Designing an antibody Fv against CueR

The target is the HTH-type transcriptional regulator CueR from Pseudomonadota: MNISEVAKVTDLSVKTIRYYEEIGLVTPHRSSNGYRSFDKRETHKLQFLASARALGFSIENCRSLLALWVDRSRASADVKQIAQDHLTEIEEKIISLRDMQMTLQNLVRACAGDARPDCPILQGLSK

The starting Fv, numbered sequentially along its heavy (H:) and light (L:) chains, is: VH: QVQLVQSGAEVKKPGASVKVSCKASGYGSTNQNINWVRQAPGQGLEWMGWINLYDGTADYAQKVQGRVTMTADTSTSTAYMDLRSLRSDDTAVYYCARAGSEESPGALAVWGQGTTVTVSS VL: DIVMTQTPLSLSVTPGQPASISCKSSQSLVDSEGDNLLYWYLQKPGQPPQLLIYEASNRFSGVPDRFSGSGSGTDFTLKISRVEAEDVGIYYCMQSFSLEKTFGQGTKVEIK

Predicted starting complex, target first:
Amino acid sequence: MNISEVAKVTDLSVKTIRYYEEIGLVTPHRSSNGYRSFDKRETHKLQFLASARALGFSIENCRSLLALWVDRSRASADVKQIAQDHLTEIEEKIISLRDMQMTLQNLVRACAGDARPDCPILQGLSK
Amino acid sequence: QVQLVQSGAEVKKPGASVKVSCKASGYGSTNQNINWVRQAPGQGLEWMGWINLYDGTADYAQKVQGRVTMTADTSTSTAYMDLRSLRSDDTAVYYCARAGSEESPGALAVWGQGTTVTVSS
Amino acid sequence: DIVMTQTPLSLSVTPGQPASISCKSSQSLVDSEGDNLLYWYLQKPGQPPQLLIYEASNRFSGVPDRFSGSGSGTDFTLKISRVEAEDVGIYYCMQSFSLEKTFGQGTKVEIK
Repeated sequence: MNISEVAKVTDLSVKTIRYYEEIGLVTPHRSSNGYRSFDKRETHKLQFLASARALGFSIENCRSLLALWVDRSRASADVKQIAQDHLTEIEEKIISLRDMQMTLQNLVRACAGDARPDCPILQGLSK
Repeated sequence: QVQLVQSGAEVKKPGASVKVSCKASGYGSTNQNINWVRQAPGQGLEWMGWINLYDGTADYAQKVQGRVTMTADTSTSTAYMDLRSLRSDDTAVYYCARAGSEESPGALAVWGQGTTVTVSS
Repeated sequence: DIVMTQTPLSLSVTPGQPASISCKSSQSLVDSEGDNLLYWYLQKPGQPPQLLIYEASNRFSGVPDRFSGSGSGTDFTLKISRVEAEDVGIYYCMQSFSLEKTFGQGTKVEIK
């Protein structure tokens, strides 16, 4: 597959795929004109990376997960630990987003939503 | 955030070899393609090749093919550039460099301090 | 490999005056997505090079807005709207279109 085709099937931008090559996550073949060609193995790596990034894993975690996925002697305990640490980060973000949601709901509830110039939403944000 | 720290200056005779190291430190010390760029005194920049620190695969510039070997020690996050059959025109500052972010692929955003190699009889 | 040609090779500029550096490539640097894979670096005296502009026109983080890049295909320009004392050094263009990265010869910028 060329880079445009791979970008479509992985839902990654071409720029992101170029970056992954530059940091060694994928190694496509190169033509004399510099165009990239991805075989099944490199396409599967990109699909794996796209999925892991969509779950919010950092590039460092993606590299570790990819290495373990490619290594047939994988230690599933290591994969589990990386995922558990990430779940903790996600839970903290959910709590923070819920607090933000409650704050904004209270401000919206207090705002009359009419032509009057005073608005609790703006006052709450200005604090 | 990532730093590239290189080995110290070297003085060599023609025909000898030199091995320059580049240690990545800070977060992402396993981030992985290290480029080597050299600069002769009063001259411009010349890309020599790159190495993937994870799997040790390397690609070399055509002009140095056959004389250079790039290796990696993943346990220490260190890249090495070994240049053989030294000539006086190999006298240069040797830099390691890598990409910085997803926004600037292809760019050499992080540079080591440089290693001066002097080849003289 | 792709040859990069810079002009001029040397500039002497009065502080506060503009400077312009040309970079020409032996072939188009436009990739399949329309991006120009052309990069600008400044090497200050006694320092390693530092990235200024990526993909022809994008300023790297922390680079002052007096630096701007333009051009497409084979013809590229770096402009400094008002040269300051800390801008002294050698400017290089680089292509990353091919596997083998190549640099221009450099343009030395000095203050008069």

Every structure and outcome here is a computational prediction, and none has been tested by experiment.

What does H:A99P do in CDR-H3, given a starting Fv that cannot be placed reliably on the target? The design ranks better and becomes the best design so far. H:P99 rests against the target's E22 (target residues carry no prefix). Proline's rigidity may help settle the loop in this early design, though the contact alone does not explain the gain.

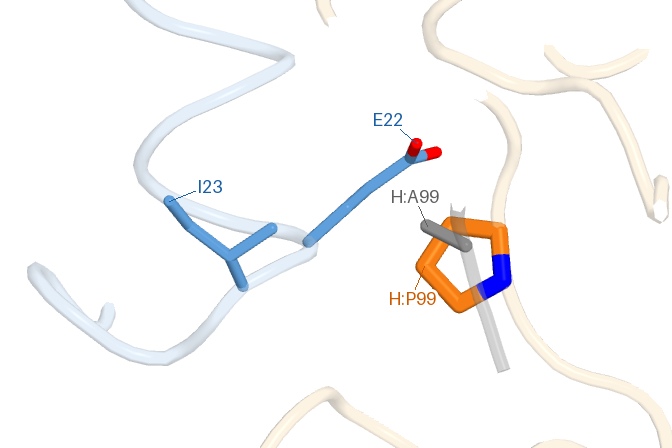
H:A99P near target E22 and I23, with the old side chain in gray, the new one in orange and target residues in blue. Here and below, any dashes link polar atoms that lie close in one sampled model; only those that persist from model to model count as bonds in the text.

What about L:D31Q + L:E33H in CDR-L1, where L:D31 forms a salt bridge with R18, and L:E33 lies against S13 and V14 and hydrogen-bonds to the V14 backbone? The result is a large predicted loss, and both acids stay. The variant has no dependable binding pose, so its contacts cannot be read. Removing negative charge near R18 is a plausible cause, but the effects of the two substitutions cannot be separated.

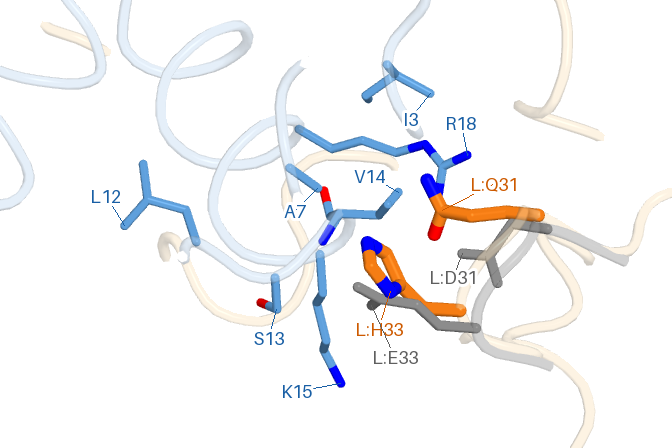
L:D31Q + L:E33H laid onto the earlier design's pose, near target S13, V14, K15 and R18.

Does L:L99I matter in CDR-L3, where the leucine sits against R30 and R36? It is predicted to be neutral and is not adopted. Isoleucine meets the same arginines, which suggests that either branching pattern fits here.

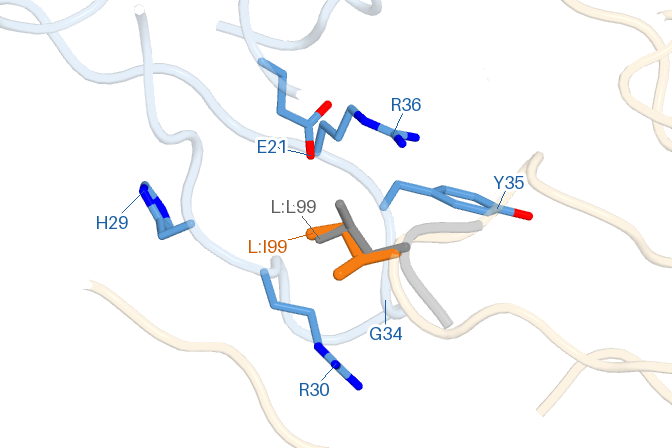
L:L99I among target residues including R30, G34 and R36.

How does H:P105A + L:S98I fare, when H:P105 contacts K15, R18 and Y19, and L:S98 only grazes G34 and R36? The pair is predicted to boost binding, and both substitutions carry forward. H:A105 keeps K15 and Y19 but leaves R18, while L:I98 settles against G34 and Y35. Elsewhere, H:E102 gains a hydrogen bond to T16, and L:K101 loses a salt bridge with E22. A more flexible CDR-H3, more nonpolar surface beside Y35, or both could be responsible.

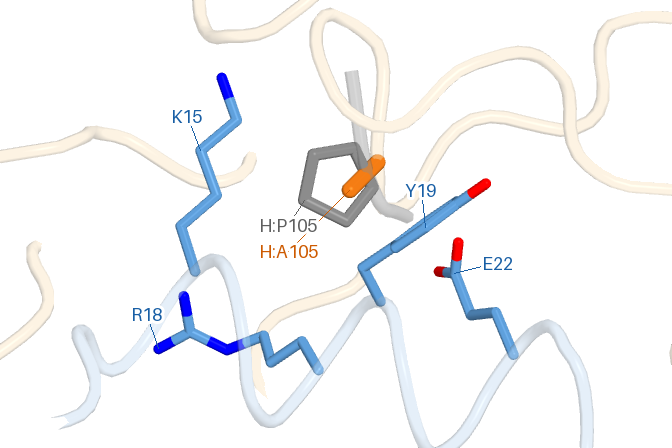
H:P105A beside target K15, R18, Y19 and E22.

What happens with H:Q32H + L:L99I, where H:Q32 in CDR-H1 touches I23, and L:L99 contacts R30 and R36 and shares a backbone hydrogen bond with G34? A predicted gain makes this the best design so far. Both new residues keep the old contacts, and H:T30 now reaches I23 too. Since L:L99I alone is neutral in an earlier design, the histidine is the likelier contributor, perhaps because its ring seats the loop more snugly against I23.

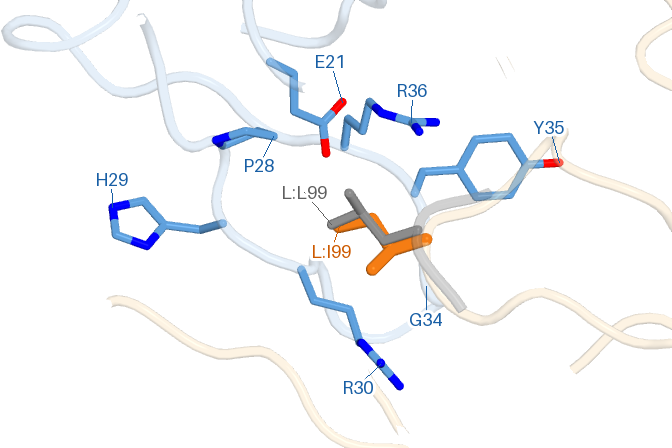
L:L99I with target R30, G34, Y35 and R36 and their neighbors.

What does L:E33W do to the glutamate's contacts with S13 and V14, including its hydrogen bond to the V14 backbone? The design ranks worse and is dropped. Tryptophan still lies against both residues, but the hydrogen bond is gone. This spot seems to prefer a side chain that can accept a bond from the backbone, which an indole ring cannot replace with bulk.

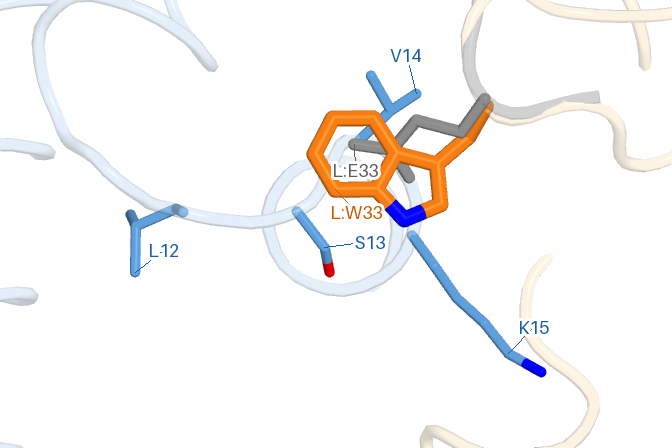
L:E33W beside target L12, S13, V14 and K15.

How does H:Y54H play out in CDR-H2, where the tyrosine leans on R63? The ranking hardly moves, so tyrosine stays. Histidine keeps the contact and adds a hydrogen bond to R63, while H:T30 slips off I23. These changes may offset each other, or either polar ring may simply suit the arginine.

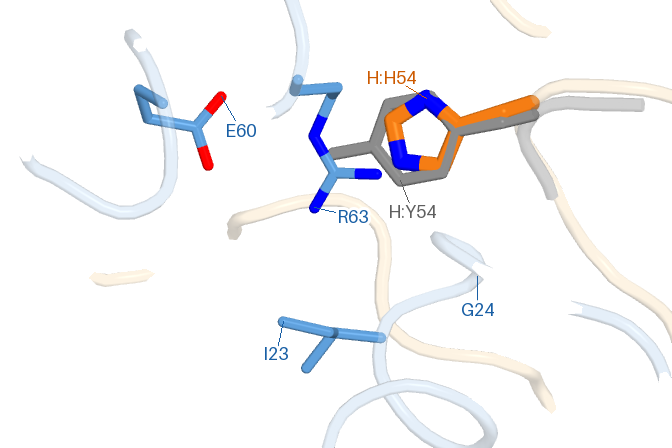
H:Y54H near target I23, G24, E60 and R63.

What comes of H:D59W, at a CDR-H2 aspartate that forms a salt bridge with R30? It is predicted to destabilize the complex and is set aside. Tryptophan spreads over the target's P28, H29 and R30 but cannot pair with the arginine's charge. The broader contact apparently does not repay the lost salt bridge.

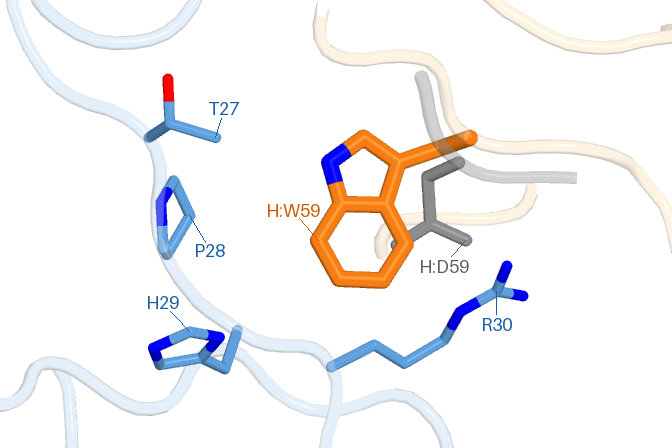
H:D59W beside target T27, P28, H29 and R30.

What if H:P99A + L:I98S restores two starting residues, replacing the proline against E22 and the isoleucine against G34 and Y35? The design ranks about the same, and the proline and isoleucine are retained. Alanine still touches E22, and serine keeps Y35 but not G34. L:I99 picks up Y35, while H:T30 loses I23. Although both replaced residues arrived in improved designs, the interface no longer seems to depend on this pair.

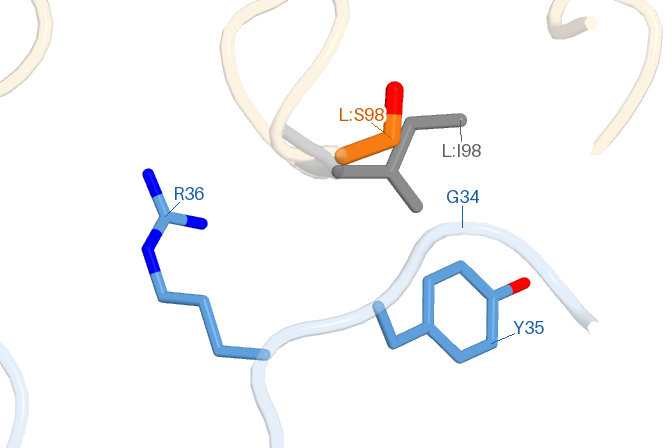
L:I98S beside target G34, Y35 and R36.

How does CDR-H1 respond to H:N33K, where the asparagine touches E22 and hydrogen-bonds to the backbones of E21 and E22? The substitution is predicted to diminish binding and is not kept. Lysine contacts E21, E22 and G24 and preserves the bond to E21, but loses the backbone bond to E22. H:N52 and H:T57 also let go of T27, and H:T30 of I23. A positive charge looks attractive beside glutamates, yet the longer chain probably disturbs a close fit.

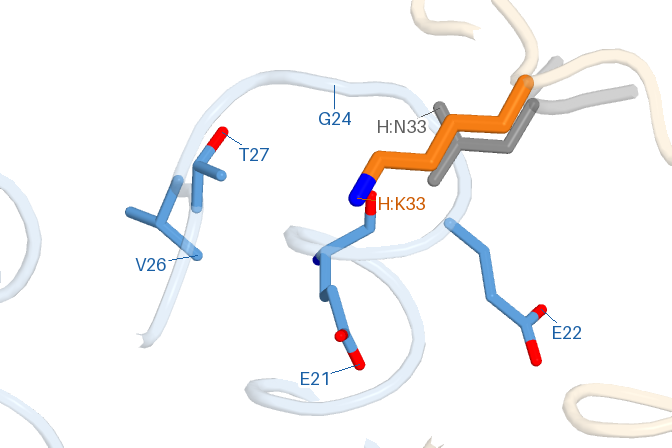
H:N33K among target E21, E22, G24, V26 and T27.

What follows from H:N31W + H:E102D, when H:N31 only brushes I23, and H:E102 hydrogen-bonds to T16 and lies against Y19? This design ranks far worse and is discarded. Tryptophan reaches R63, but aspartate loses T16 and scarcely meets Y19. The backbone hydrogen bonds from H:E103 to K15 and from H:G106 to E22 also vanish. The shorter acid may lack the reach, or the bulky ring may shift the loops, and this design cannot tell them apart.

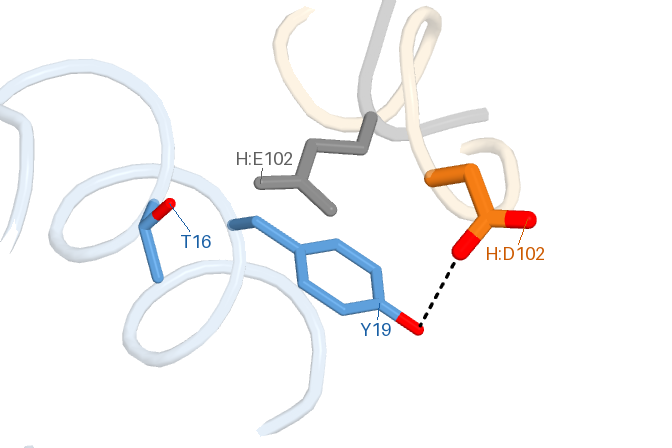
H:E102D beside target T16 and Y19.

What is the effect of L:I99Y, where isoleucine contacts R30 and R36 and bonds backbone to backbone with G34? It is predicted to be neutral, leaving isoleucine in place. Tyrosine keeps R30 and the G34 bond, trading R36 for the target's P28 and H29. L:E100 gains contact with R30, while H:T30 loses I23, H:N52 its bond to T27, and L:I98 its contact with G34. The backbone bond needs no particular side chain, which may explain the tolerance.

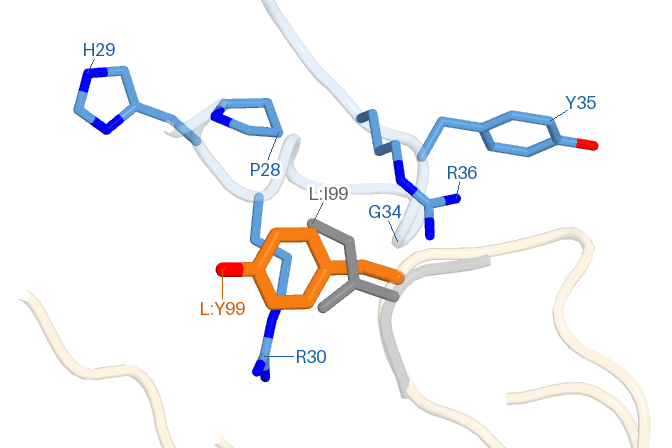
L:I99Y among target P28, H29, R30, G34, Y35 and R36.

And L:F97E, at a CDR-L3 phenylalanine that rests on Y35 and makes a backbone hydrogen bond to R36? It is predicted to be beneficial and joins the best design so far. Glutamate keeps the Y35 contact without the R36 bond, and L:D31 gains close contact with R18. An extra negative charge probably suits this arginine-rich surface, although L:E97 shows no salt bridge of its own.

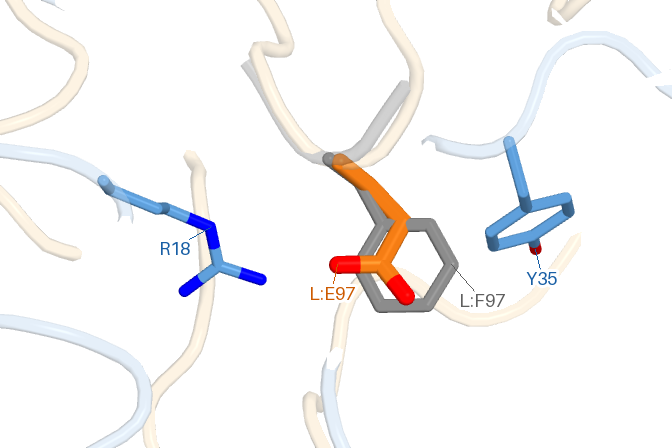
L:F97E near target R18 and Y35.

Where does H:H32G + L:I98S lead, with the histidine lying against I23 and the isoleucine against G34 and Y35? It brings a predicted loss, so neither substitution is kept. Glycine only skims E22 and I23, and serine holds just Y35. H:T30 loses I23 and its bond to E60, and H:N52 its bond to T27, although H:W50, H:A105 and L:D31 gain contacts with E22, K15 and V14, respectively. L:I98S is tolerated in an earlier pair, so suspicion falls on the missing histidine ring, though that change is not tested alone.

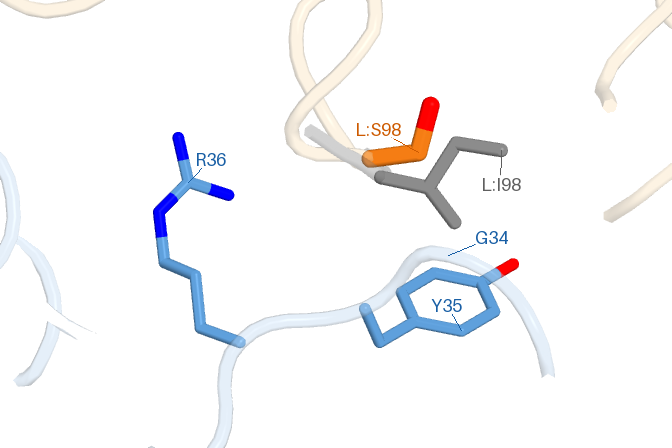
L:I98S with target G34, Y35 and R36.

Does H:T57Q change anything in CDR-H2, where the threonine touches T27? The ranking is essentially unchanged, and threonine remains. Glutamine touches the same residue, and H:D55 gains a hydrogen bond to it. Such a bond may add little if it merely replaces one to water.

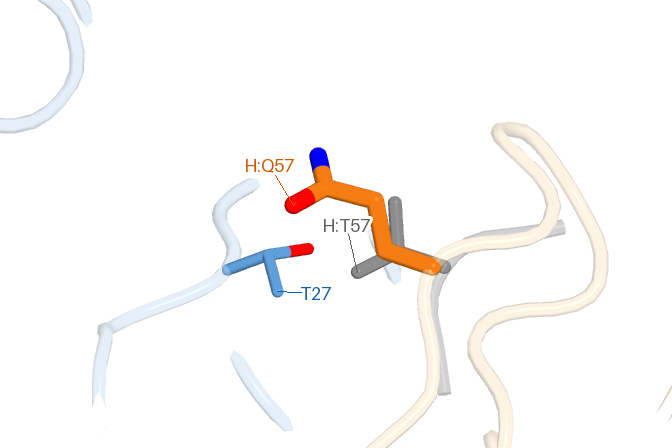
H:T57Q beside target T27.

What does H:A107R bring to CDR-H3, where the alanine makes only glancing contact with E22? It is predicted to be deleterious, and alanine stays. Arginine also hardly meets E22 and forms no salt bridge. L:E97 gains a backbone bond to R36, but H:E102 loses T16 and Y19, and H:T30 loses its bond to E60. The large side chain probably unsettles the loop without finding a partner.

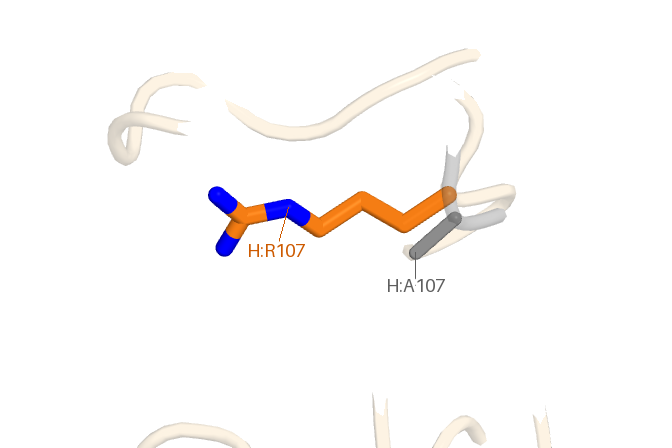
H:A107R, with no target residue near enough to be drawn.

How about H:S104G, at a CDR-H3 serine that only just reaches K15? Neither a gain nor a loss is predicted, and serine is kept. Glycine has no consistent contact with the target, suggesting that this side chain contributes little.

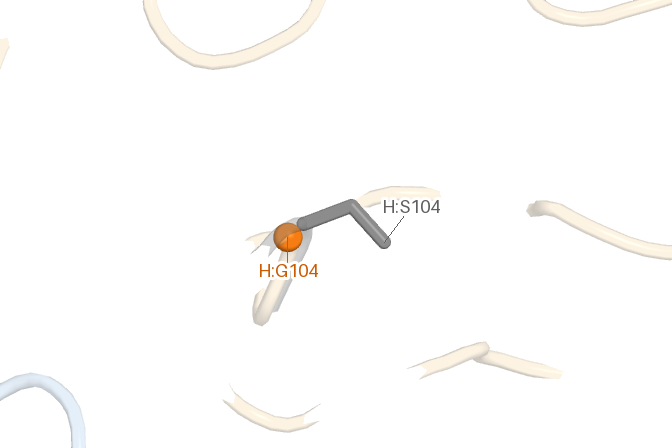
H:S104G, with no target residue near enough to be drawn.

The best design overall carries H:Q32H + H:A99P + H:P105A + L:F97E + L:S98I + L:L99I. It ranks far better than the start, and its interface is predicted with confidence.

Its sequence is: VH: QVQLVQSGAEVKKPGASVKVSCKASGYGSTNHNINWVRQAPGQGLEWMGWINLYDGTADYAQKVQGRVTMTADTSTSTAYMDLRSLRSDDTAVYYCARPGSEESAGALAVWGQGTTVTVSS VL: DIVMTQTPLSLSVTPGQPASISCKSSQSLVDSEGDNLLYWYLQKPGQPPQLLIYEASNRFSGVPDRFSGSGSGTDFTLKISRVEAEDVGIYYCMQSEIIEKTFGQGTKVEIK

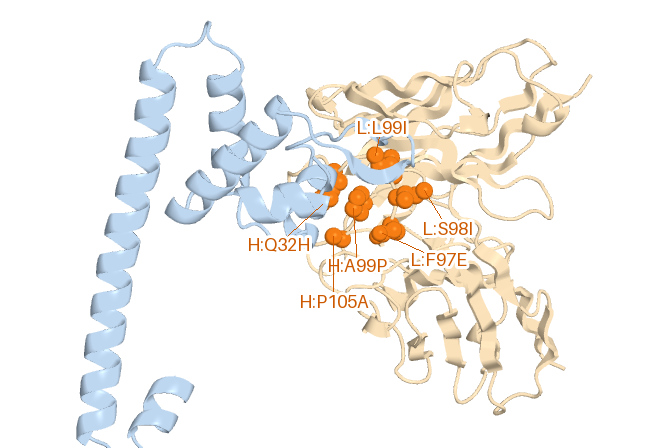
The final complex, with CueR in pale blue, the Fv in pale orange and side chains that differ from the start as orange spheres.

Against CueR, the predictions favor acidic residues facing a largely basic surface. In the final model, L:D31 pairs with R18, L:E55 with K15, and H:D59 and L:E100 with R30, and glutamate is preferred to phenylalanine at L:97. Glutamates also serve as hydrogen-bond acceptors, with L:E33 at the V14 backbone and H:E102 at T16.

Around E21 to I23, they favor a close fit, with a compact asparagine at H:33 bonding to the target backbone and, probably, a histidine ring at H:32 against I23. CDR-L3 covers G34 to R36 with L:I98 and L:I99, though leucine or tyrosine does about as well at L:99. H:54, H:57 and H:104 also tolerate the alternatives tried.

The predictions argue against trading a salt bridge or hydrogen bond for tryptophan's bulk, stripping the acids from CDR-L1, placing long basic side chains at H:33 or H:107 just because E22 is near, and making changes that pull H:E102 away from T16 and Y19.